User: The target is a nuclear transport factor 2 family protein from Streptomyces.

Target sequence: MTTHSSRRNRPGRRAAVATALALAVGLGVSTQVSAQASVPAPARTATAAPQPVTGAQGQPLTRVADFYGAYIDAKGDYADPDATLAKALRAHYLTPDFATRLAAWENTNGADGVLRAQNVPTRWTVTDNGAVGMGHEVVVTLTFGSGTTAHTTKLFVLLERYNRVVDIQTTSSR

Starting minibinder: QEEDDEEEDEAEIARLKRLIRVAEIIIDYRERKGPDGPDKDELRALKRLLKRKRKRLERVKRRR

Here is the predicted structure of the unmutated complex.
Amino acid sequence: MTTHSSRRNRPGRRAAVATALALAVGLGVSTQVSAQASVPAPARTATAAPQPVTGAQGQPLTRVADFYGAYIDAKGDYADPDATLAKALRAHYLTPDFATRLAAWENTNGADGVLRAQNVPTRWTVTDNGAVGMGHEVVVTLTFGSGTTAHTTKLFVLLERYNRVVDIQTTSSR
Amino acid sequence: QEEDDEEEDEAEIARLKRLIRVAEIIIDYRERKGPDGPDKDELRALKRLLKRKRKRLERVKRRR
């Protein structure tokens, strides 16, 4: 009779109960936790570094990790207000057709289309998601903020057969 | 504390090394494009940025 099942649970952790409530005292203190997530896990708070894969240059996962890792660092560089490196990265990694479509999306949405956000992530990871047609899909998970207010989003990066990026989407084939 | 500072410096060193490596790859690729090469002003700006990052890397490494 224990409600403290901390096994992996899951949810584990609903510390929760949370707070629907919240309201009540104006302290919308949400304990993130956690809990959720079901991952037991102490200590995975480190910024996730890109993980090189073993293999030749040009593997989809390595290509996307190099692009996003350098791009995020370049966008966070306030000593380069012209975004010189970020622009060079787009020209190098994206197909010209996609770069044009991305600029149109950015004009409509007022945000950085590579990140799908107006701010710069604090952490990122990439995960291989398999072949799509003659190309490949890689999932990029971006974390914004830190601590209990952090949130994550996923982007689905599509590469053509020569591993240039032809699209960045917010959904995958579900 | 000092260990936290060292960890931050090591992380910055790693980020700078990645930026430098990728910038060098891009510069080398662009210089090989021949007549379709990049706007010379843009390439010069990228090289100036690379030089600044190399100087920053050396400063961070000397603090250790």

Reply: All the structures and outcomes that follow come from computation rather than measurement.

User: How do I26Y in helix 1 and L49K in helix 2 alter the binder's predicted recognition of the target?

Reply: It worsens sharply, so the starting design remains the template. Binder Ile26 lies against target Ala88, Leu89 and His92, and Leu49 against target Asp80 and Leu85. The mutant cannot be placed reliably. Either a bulky ring or a new charge might disrupt this packing.

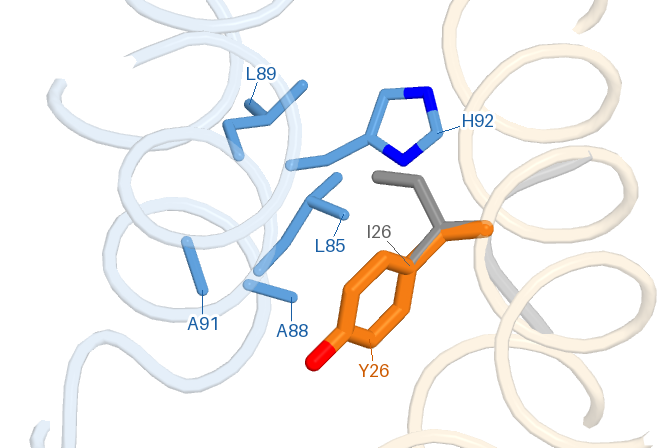
I26Y near target Ala88, Leu89 and His92, with the old side chain gray, the new one orange and target residues blue. Dashes in these pictures mark polar contacts in a single prediction; the discussion ignores those that don't recur across predictions.

User: Is binding predicted to survive R52W and K53R in helix 2?

Reply: No, it weakens greatly, leaving no dependable pose. The template's Arg52 grazes target Ala79 and Asp80, and Lys53 forms a salt bridge with target Asp77. Losing a positive charge beside this acidic loop may hurt, but neither mutation is tested alone.

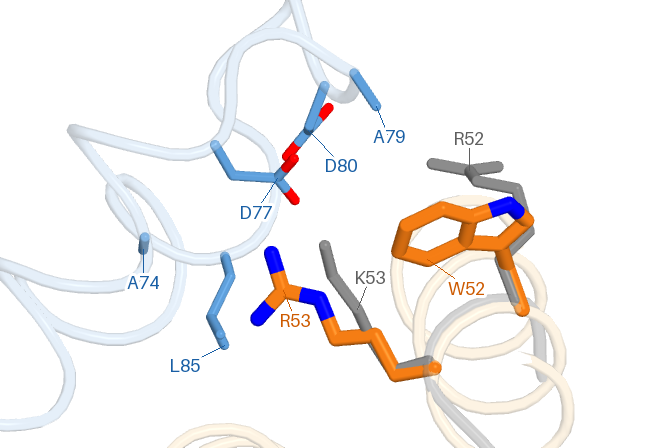
R52W and K53R near target Asp77, Ala79 and Asp80.

User: Does the helix 1 mutant L19Y with R30F show higher predicted affinity than the template?

Reply: No, comparable. In a shifted pose, Tyr19 keeps leucine's contact with target Leu85 but loses Asp73 and Ala74. Phe30 rests on target Ala88, which arginine only brushes. Neither is kept.

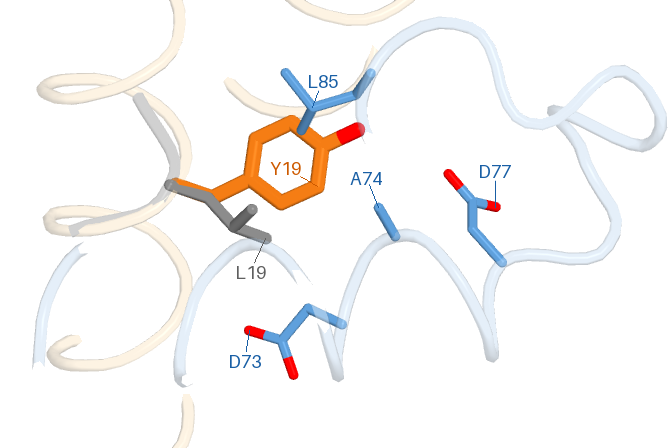
L19Y among target Asp73, Ala74, Asp77 and Leu85.

User: How does E42D in helix 2 affect modelled recognition?

Reply: It is essentially unchanged, and the template stays. Glu42 has no lasting target contact, and the shorter aspartate, with the same charge, just skims target Thr84 as the pose shifts.

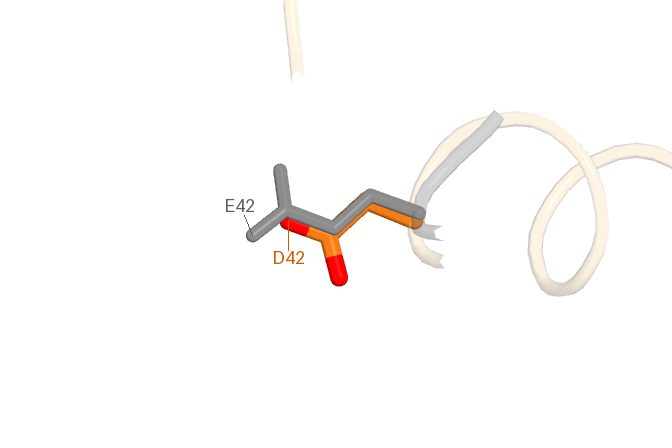
E42D, with no target residue close enough to draw.

User: Is binding expected to survive R30F alone?

Reply: Yes, intact. Arg30 lightly touches target Ala88 and Ala91, while phenylalanine settles against Ala88 and His92 in a shifted pose. The extra packing brings no clear benefit, so arginine stays.

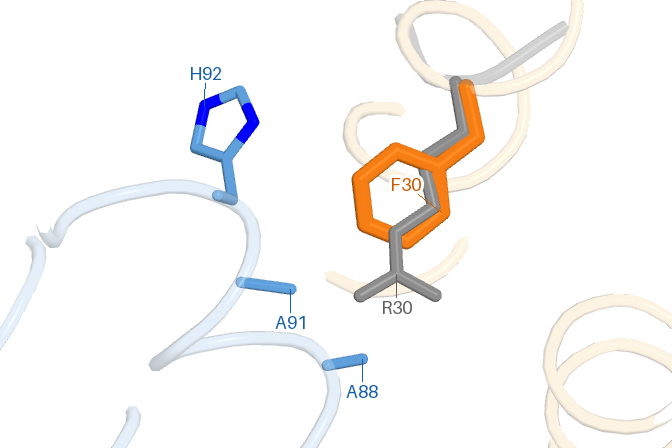
R30F beside target Ala88, Ala91 and His92.

User: Do A23R in helix 1 and K53A in helix 2 enhance predicted affinity?

Reply: No, it is much diminished, and no convincing pose emerges. Ala23, at the edge of target Leu85, becomes long and charged, while Lys53 loses the group that pairs with target Asp77. Crowding, the missing salt bridge or both could be responsible.

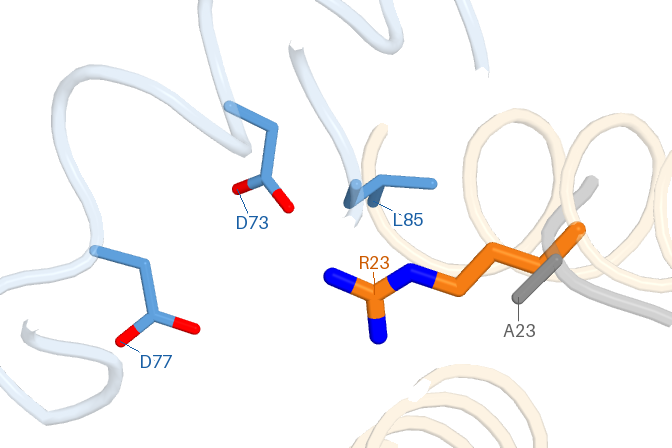
A23R near target Asp73, Asp77 and Leu85.

User: What do R18F in helix 1 and L46F in helix 2 do to predicted recognition?

Reply: It worsens severely, with no trustworthy placement. The template's Arg18 lies on target Gly69 and pairs with Asp73, while Leu46 nestles against target Thr84, Leu85 and Ala88. Phenylalanine cannot form that salt bridge and may be too bulky at 46, though the effects cannot be separated.

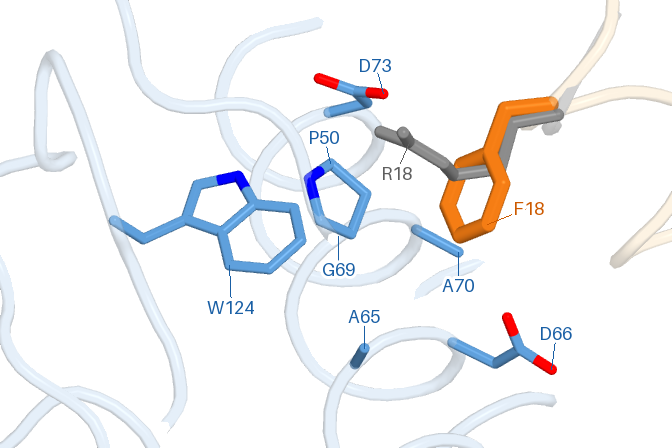
R18F near target Gly69, Ala70, Asp73 and Trp124.

User: Does modelled binding survive L49Y in helix 2?

Reply: Yes, and it improves greatly, making this the new template. Tyrosine keeps leucine's contacts with target Asp80 and Leu85, reaches Thr84 and hydrogen-bonds to Asp77. A ring with a polar tip plausibly suits this border between nonpolar and acidic surface. As the pose shifts, binder Val22 also meets target Leu85, and Arg52 pairs with target Asp80.

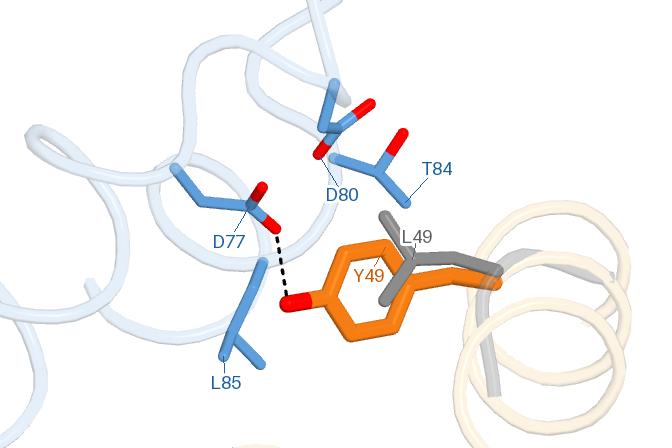
L49Y among target Asp77, Asp80, Thr84 and Leu85.

User: Do R15K and L19V in helix 1 raise predicted affinity over the template?

Reply: Yes, it is enhanced, and both are carried forward. The binder takes a different pose. Lys15 lies against target Asp73, whereas the template's Arg15 has no consistent partner. Val19 retains target Leu85 but gives up leucine's contacts with Asp73 and Asp77. The smaller side chains may let the helix sit better, but neither can be credited individually.

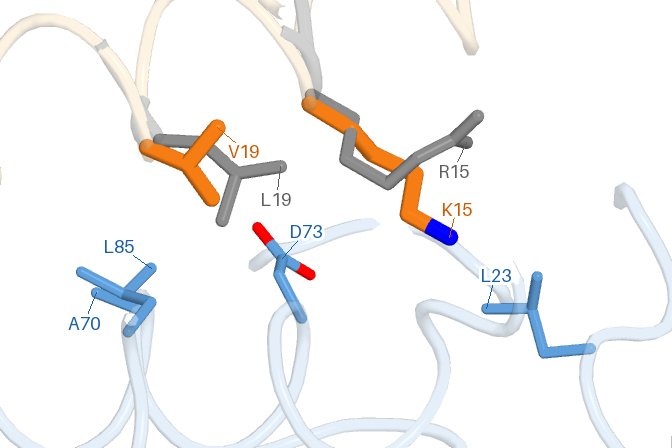
R15K and L19V near target Ala70, Asp73 and Leu85.

User: How do E8R and A11I in helix 1 alter computed recognition?

Reply: It improves, and both join the template. Arg8 loses glutamate's faint touch on target Val17, while Ile11 gains one that alanine lacks. Those contacts explain little. The benefit may come from the shifted pose, where binder Arg18 reaches target Trp124 and Val22 meets target Asp66.

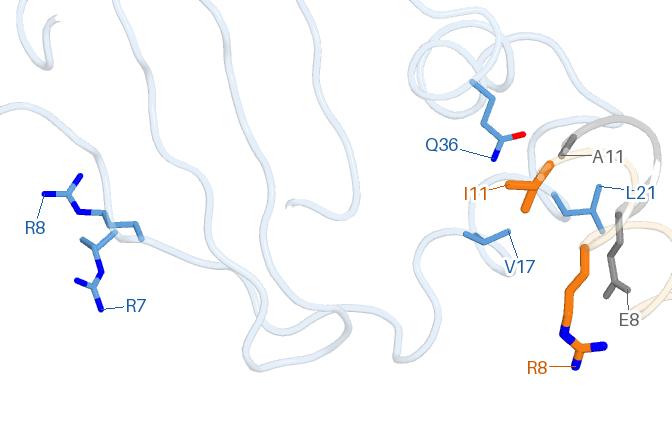
E8R and A11I near target Arg7, Arg8, Val17 and Leu21.

User: Is binding expected to withstand V22A in helix 1 and D41E in helix 2?

Reply: Yes, intact, though the template stays. Alanine trades valine's contacts with target Asp66 and Ala70 for Leu85, and neither acid at 41 engages the target. The shifted binder loses Arg18's contact with target Trp124 and Arg21's salt bridge to target Asp66, at little apparent cost.

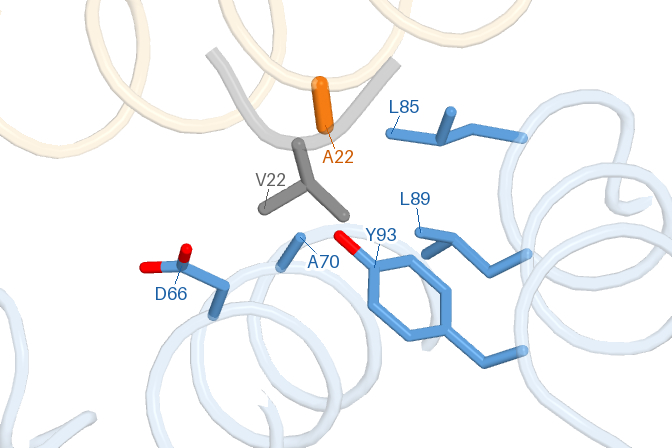
V22A among target Asp66, Ala70 and Leu85.

User: Does pairing V22A with A14V, also in helix 1, enhance predicted affinity?

Reply: No, it is comparable, and neither is kept. Position 14 has no stable contact as alanine or valine. Ala22 again moves to target Leu85, with the same losses at Arg18 and Arg21, suggesting that a smaller residue is tolerated here.

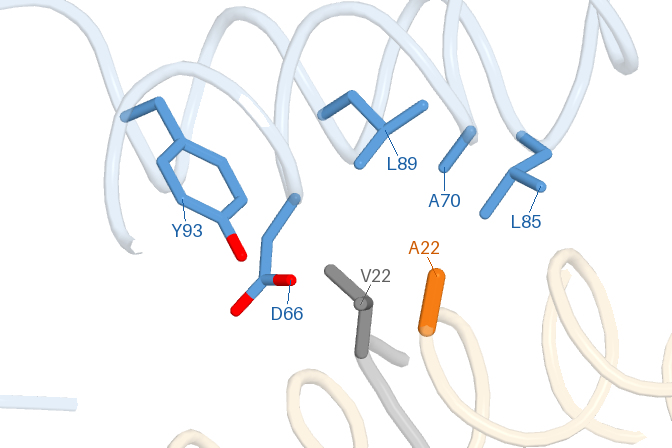
V22A near target Asp66, Ala70, Leu85 and Leu89.

User: How do Y29F in helix 1 and K61E in helix 2 change predicted recognition?

Reply: It stays about the same, so neither is adopted. Despite a shift, Phe29 rests on target His92 as tyrosine does, so the hydroxyl seems dispensable. The charge reversal at 61 lies outside the interface.

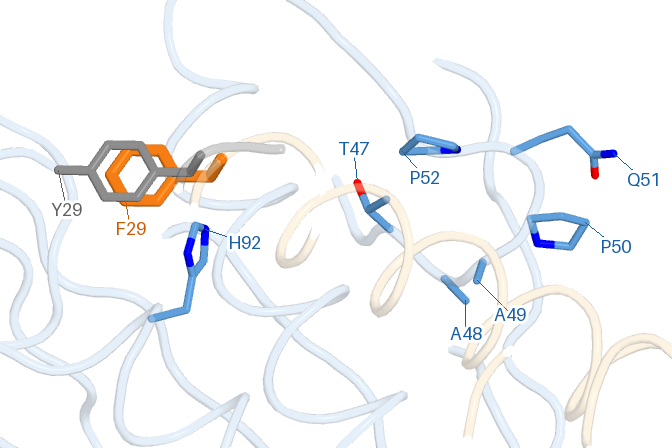
Y29F beside target His92 and the stretch from Thr47 to Pro52.

User: Does modelled binding survive V22H in helix 1?

Reply: No, it weakens drastically. Histidine keeps valine's contacts with target Asp66 and Ala70, adds Leu89 and hydrogen-bonds to Tyr93, but the binder sits differently. Since valine and alanine are both accommodated, the larger polar ring probably forces a less favorable arrangement despite touching more.

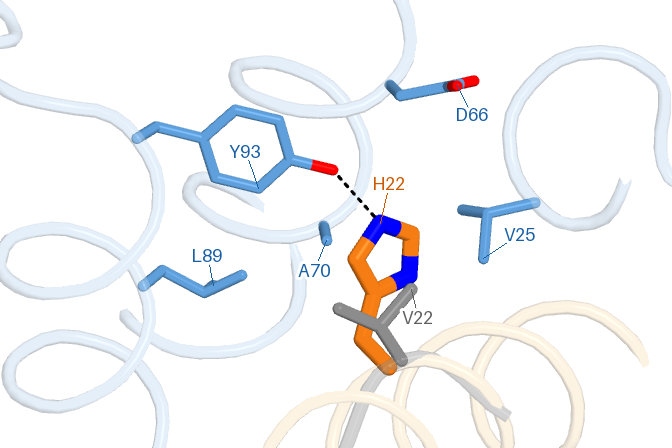
V22H among target Asp66, Ala70, Leu89 and Tyr93.

User: Is affinity predicted to rise with A14V and R30M in helix 1?

Reply: No, it is comparable, and the template stands. Position 14 remains unengaged, and methionine loses Arg30's light touch on target Ala88. Binder Arg18 slips off target Trp124 as the pose shifts, so that contact appears optional.

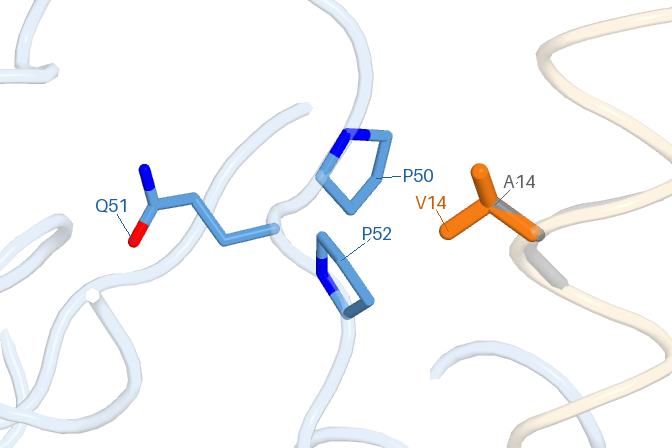
A14V near target Pro50, Gln51 and Pro52.

User: How do E7L in helix 1 and Y49V in helix 2 alter expected recognition?

Reply: It hardly changes, and neither is kept. Position 7 has no regular partner either way. Tyr49 by now lies on target Asp82, Thr84 and Leu85, and valine retains only Thr84. In the shifted pose, binder Lys15 and Val19 lose target Asp73 and Leu85, Arg18 and Arg30 settle on target Ala65 and Ala88, and Arg52 switches from target Asp80 to Asp77. This rearrangement may compensate for the missing ring.

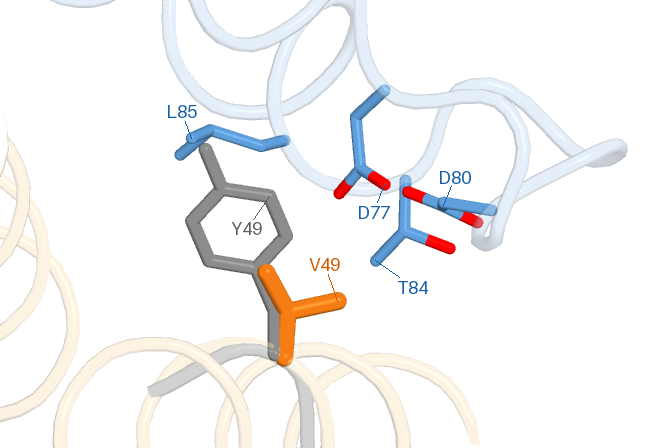
Y49V near target Asp77, Asp80, Thr84 and Leu85.

User: Is binding predicted to survive K15E in helix 1 and R56F in helix 2?

Reply: No, it weakens, so both are dropped. Glu15 loses lysine's contact with target Asp73. Phe56 forfeits arginine's salt bridge to target Asp77 and only grazes Arg13. Binder Arg52 takes over Asp77 as the pose shifts, but Val19 leaves target Leu85 and Tyr49 leaves Thr84. Both mutations remove positive charge facing aspartates, a likely cause.

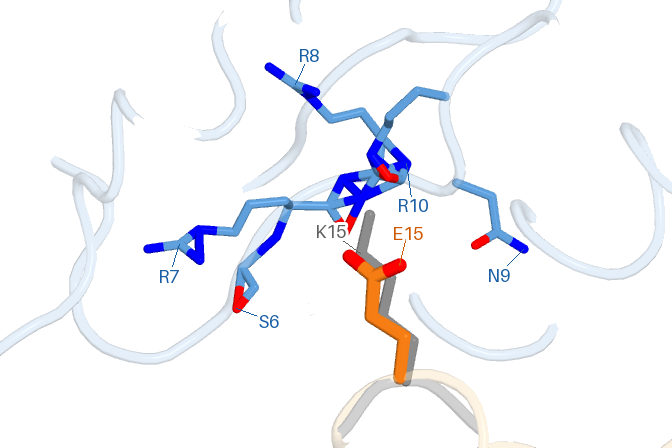
K15E with target residues Ser6 to Arg10.

User: Which design is best overall?

Reply: The template carrying E8R, A11I, R15K, L19V and L49Y, predicted to bind far better than the start, with a confidently modelled interface.

Its sequence: QEEDDEERDEIEIAKLKRVIRVAEIIIDYRERKGPDGPDKDELRALKRYLKRKRKRLERVKRRR

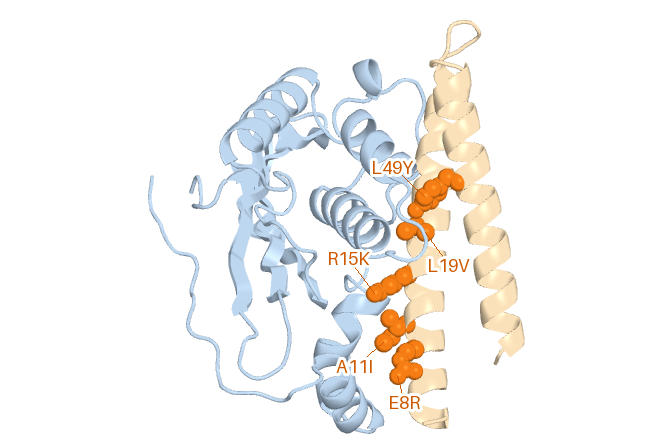
The final complex, with the target pale blue, the binder pale orange and the changed side chains as orange spheres.

User: What does this target want from a binder?

Reply: The predictions favor a nonpolar center flanked by positive charges. Binder Val19, Ile26 and Leu46 cover the target helix bearing Leu85, Ala88 and Leu89. Position 22 suits a small side chain, and an aromatic ring at 29 rests on target His92. Tyrosine at 49 gives the clearest single gain, although valine is tolerated in a later mutant.

Around that center, binder Lys15 and Arg18 meet target Asp73, and Arg21 pairs with target Asp66. Binder Arg52, Lys53 and Arg56 engage the target's acidic loop of Asp77, Asp80 and Asp82.

The predictions argue against histidine at 22. Less certainly, because the mutations come in pairs, they also disfavor bulky replacements at 23, 26 and 46, lysine at 49, and removing positive charges that face the target's aspartates.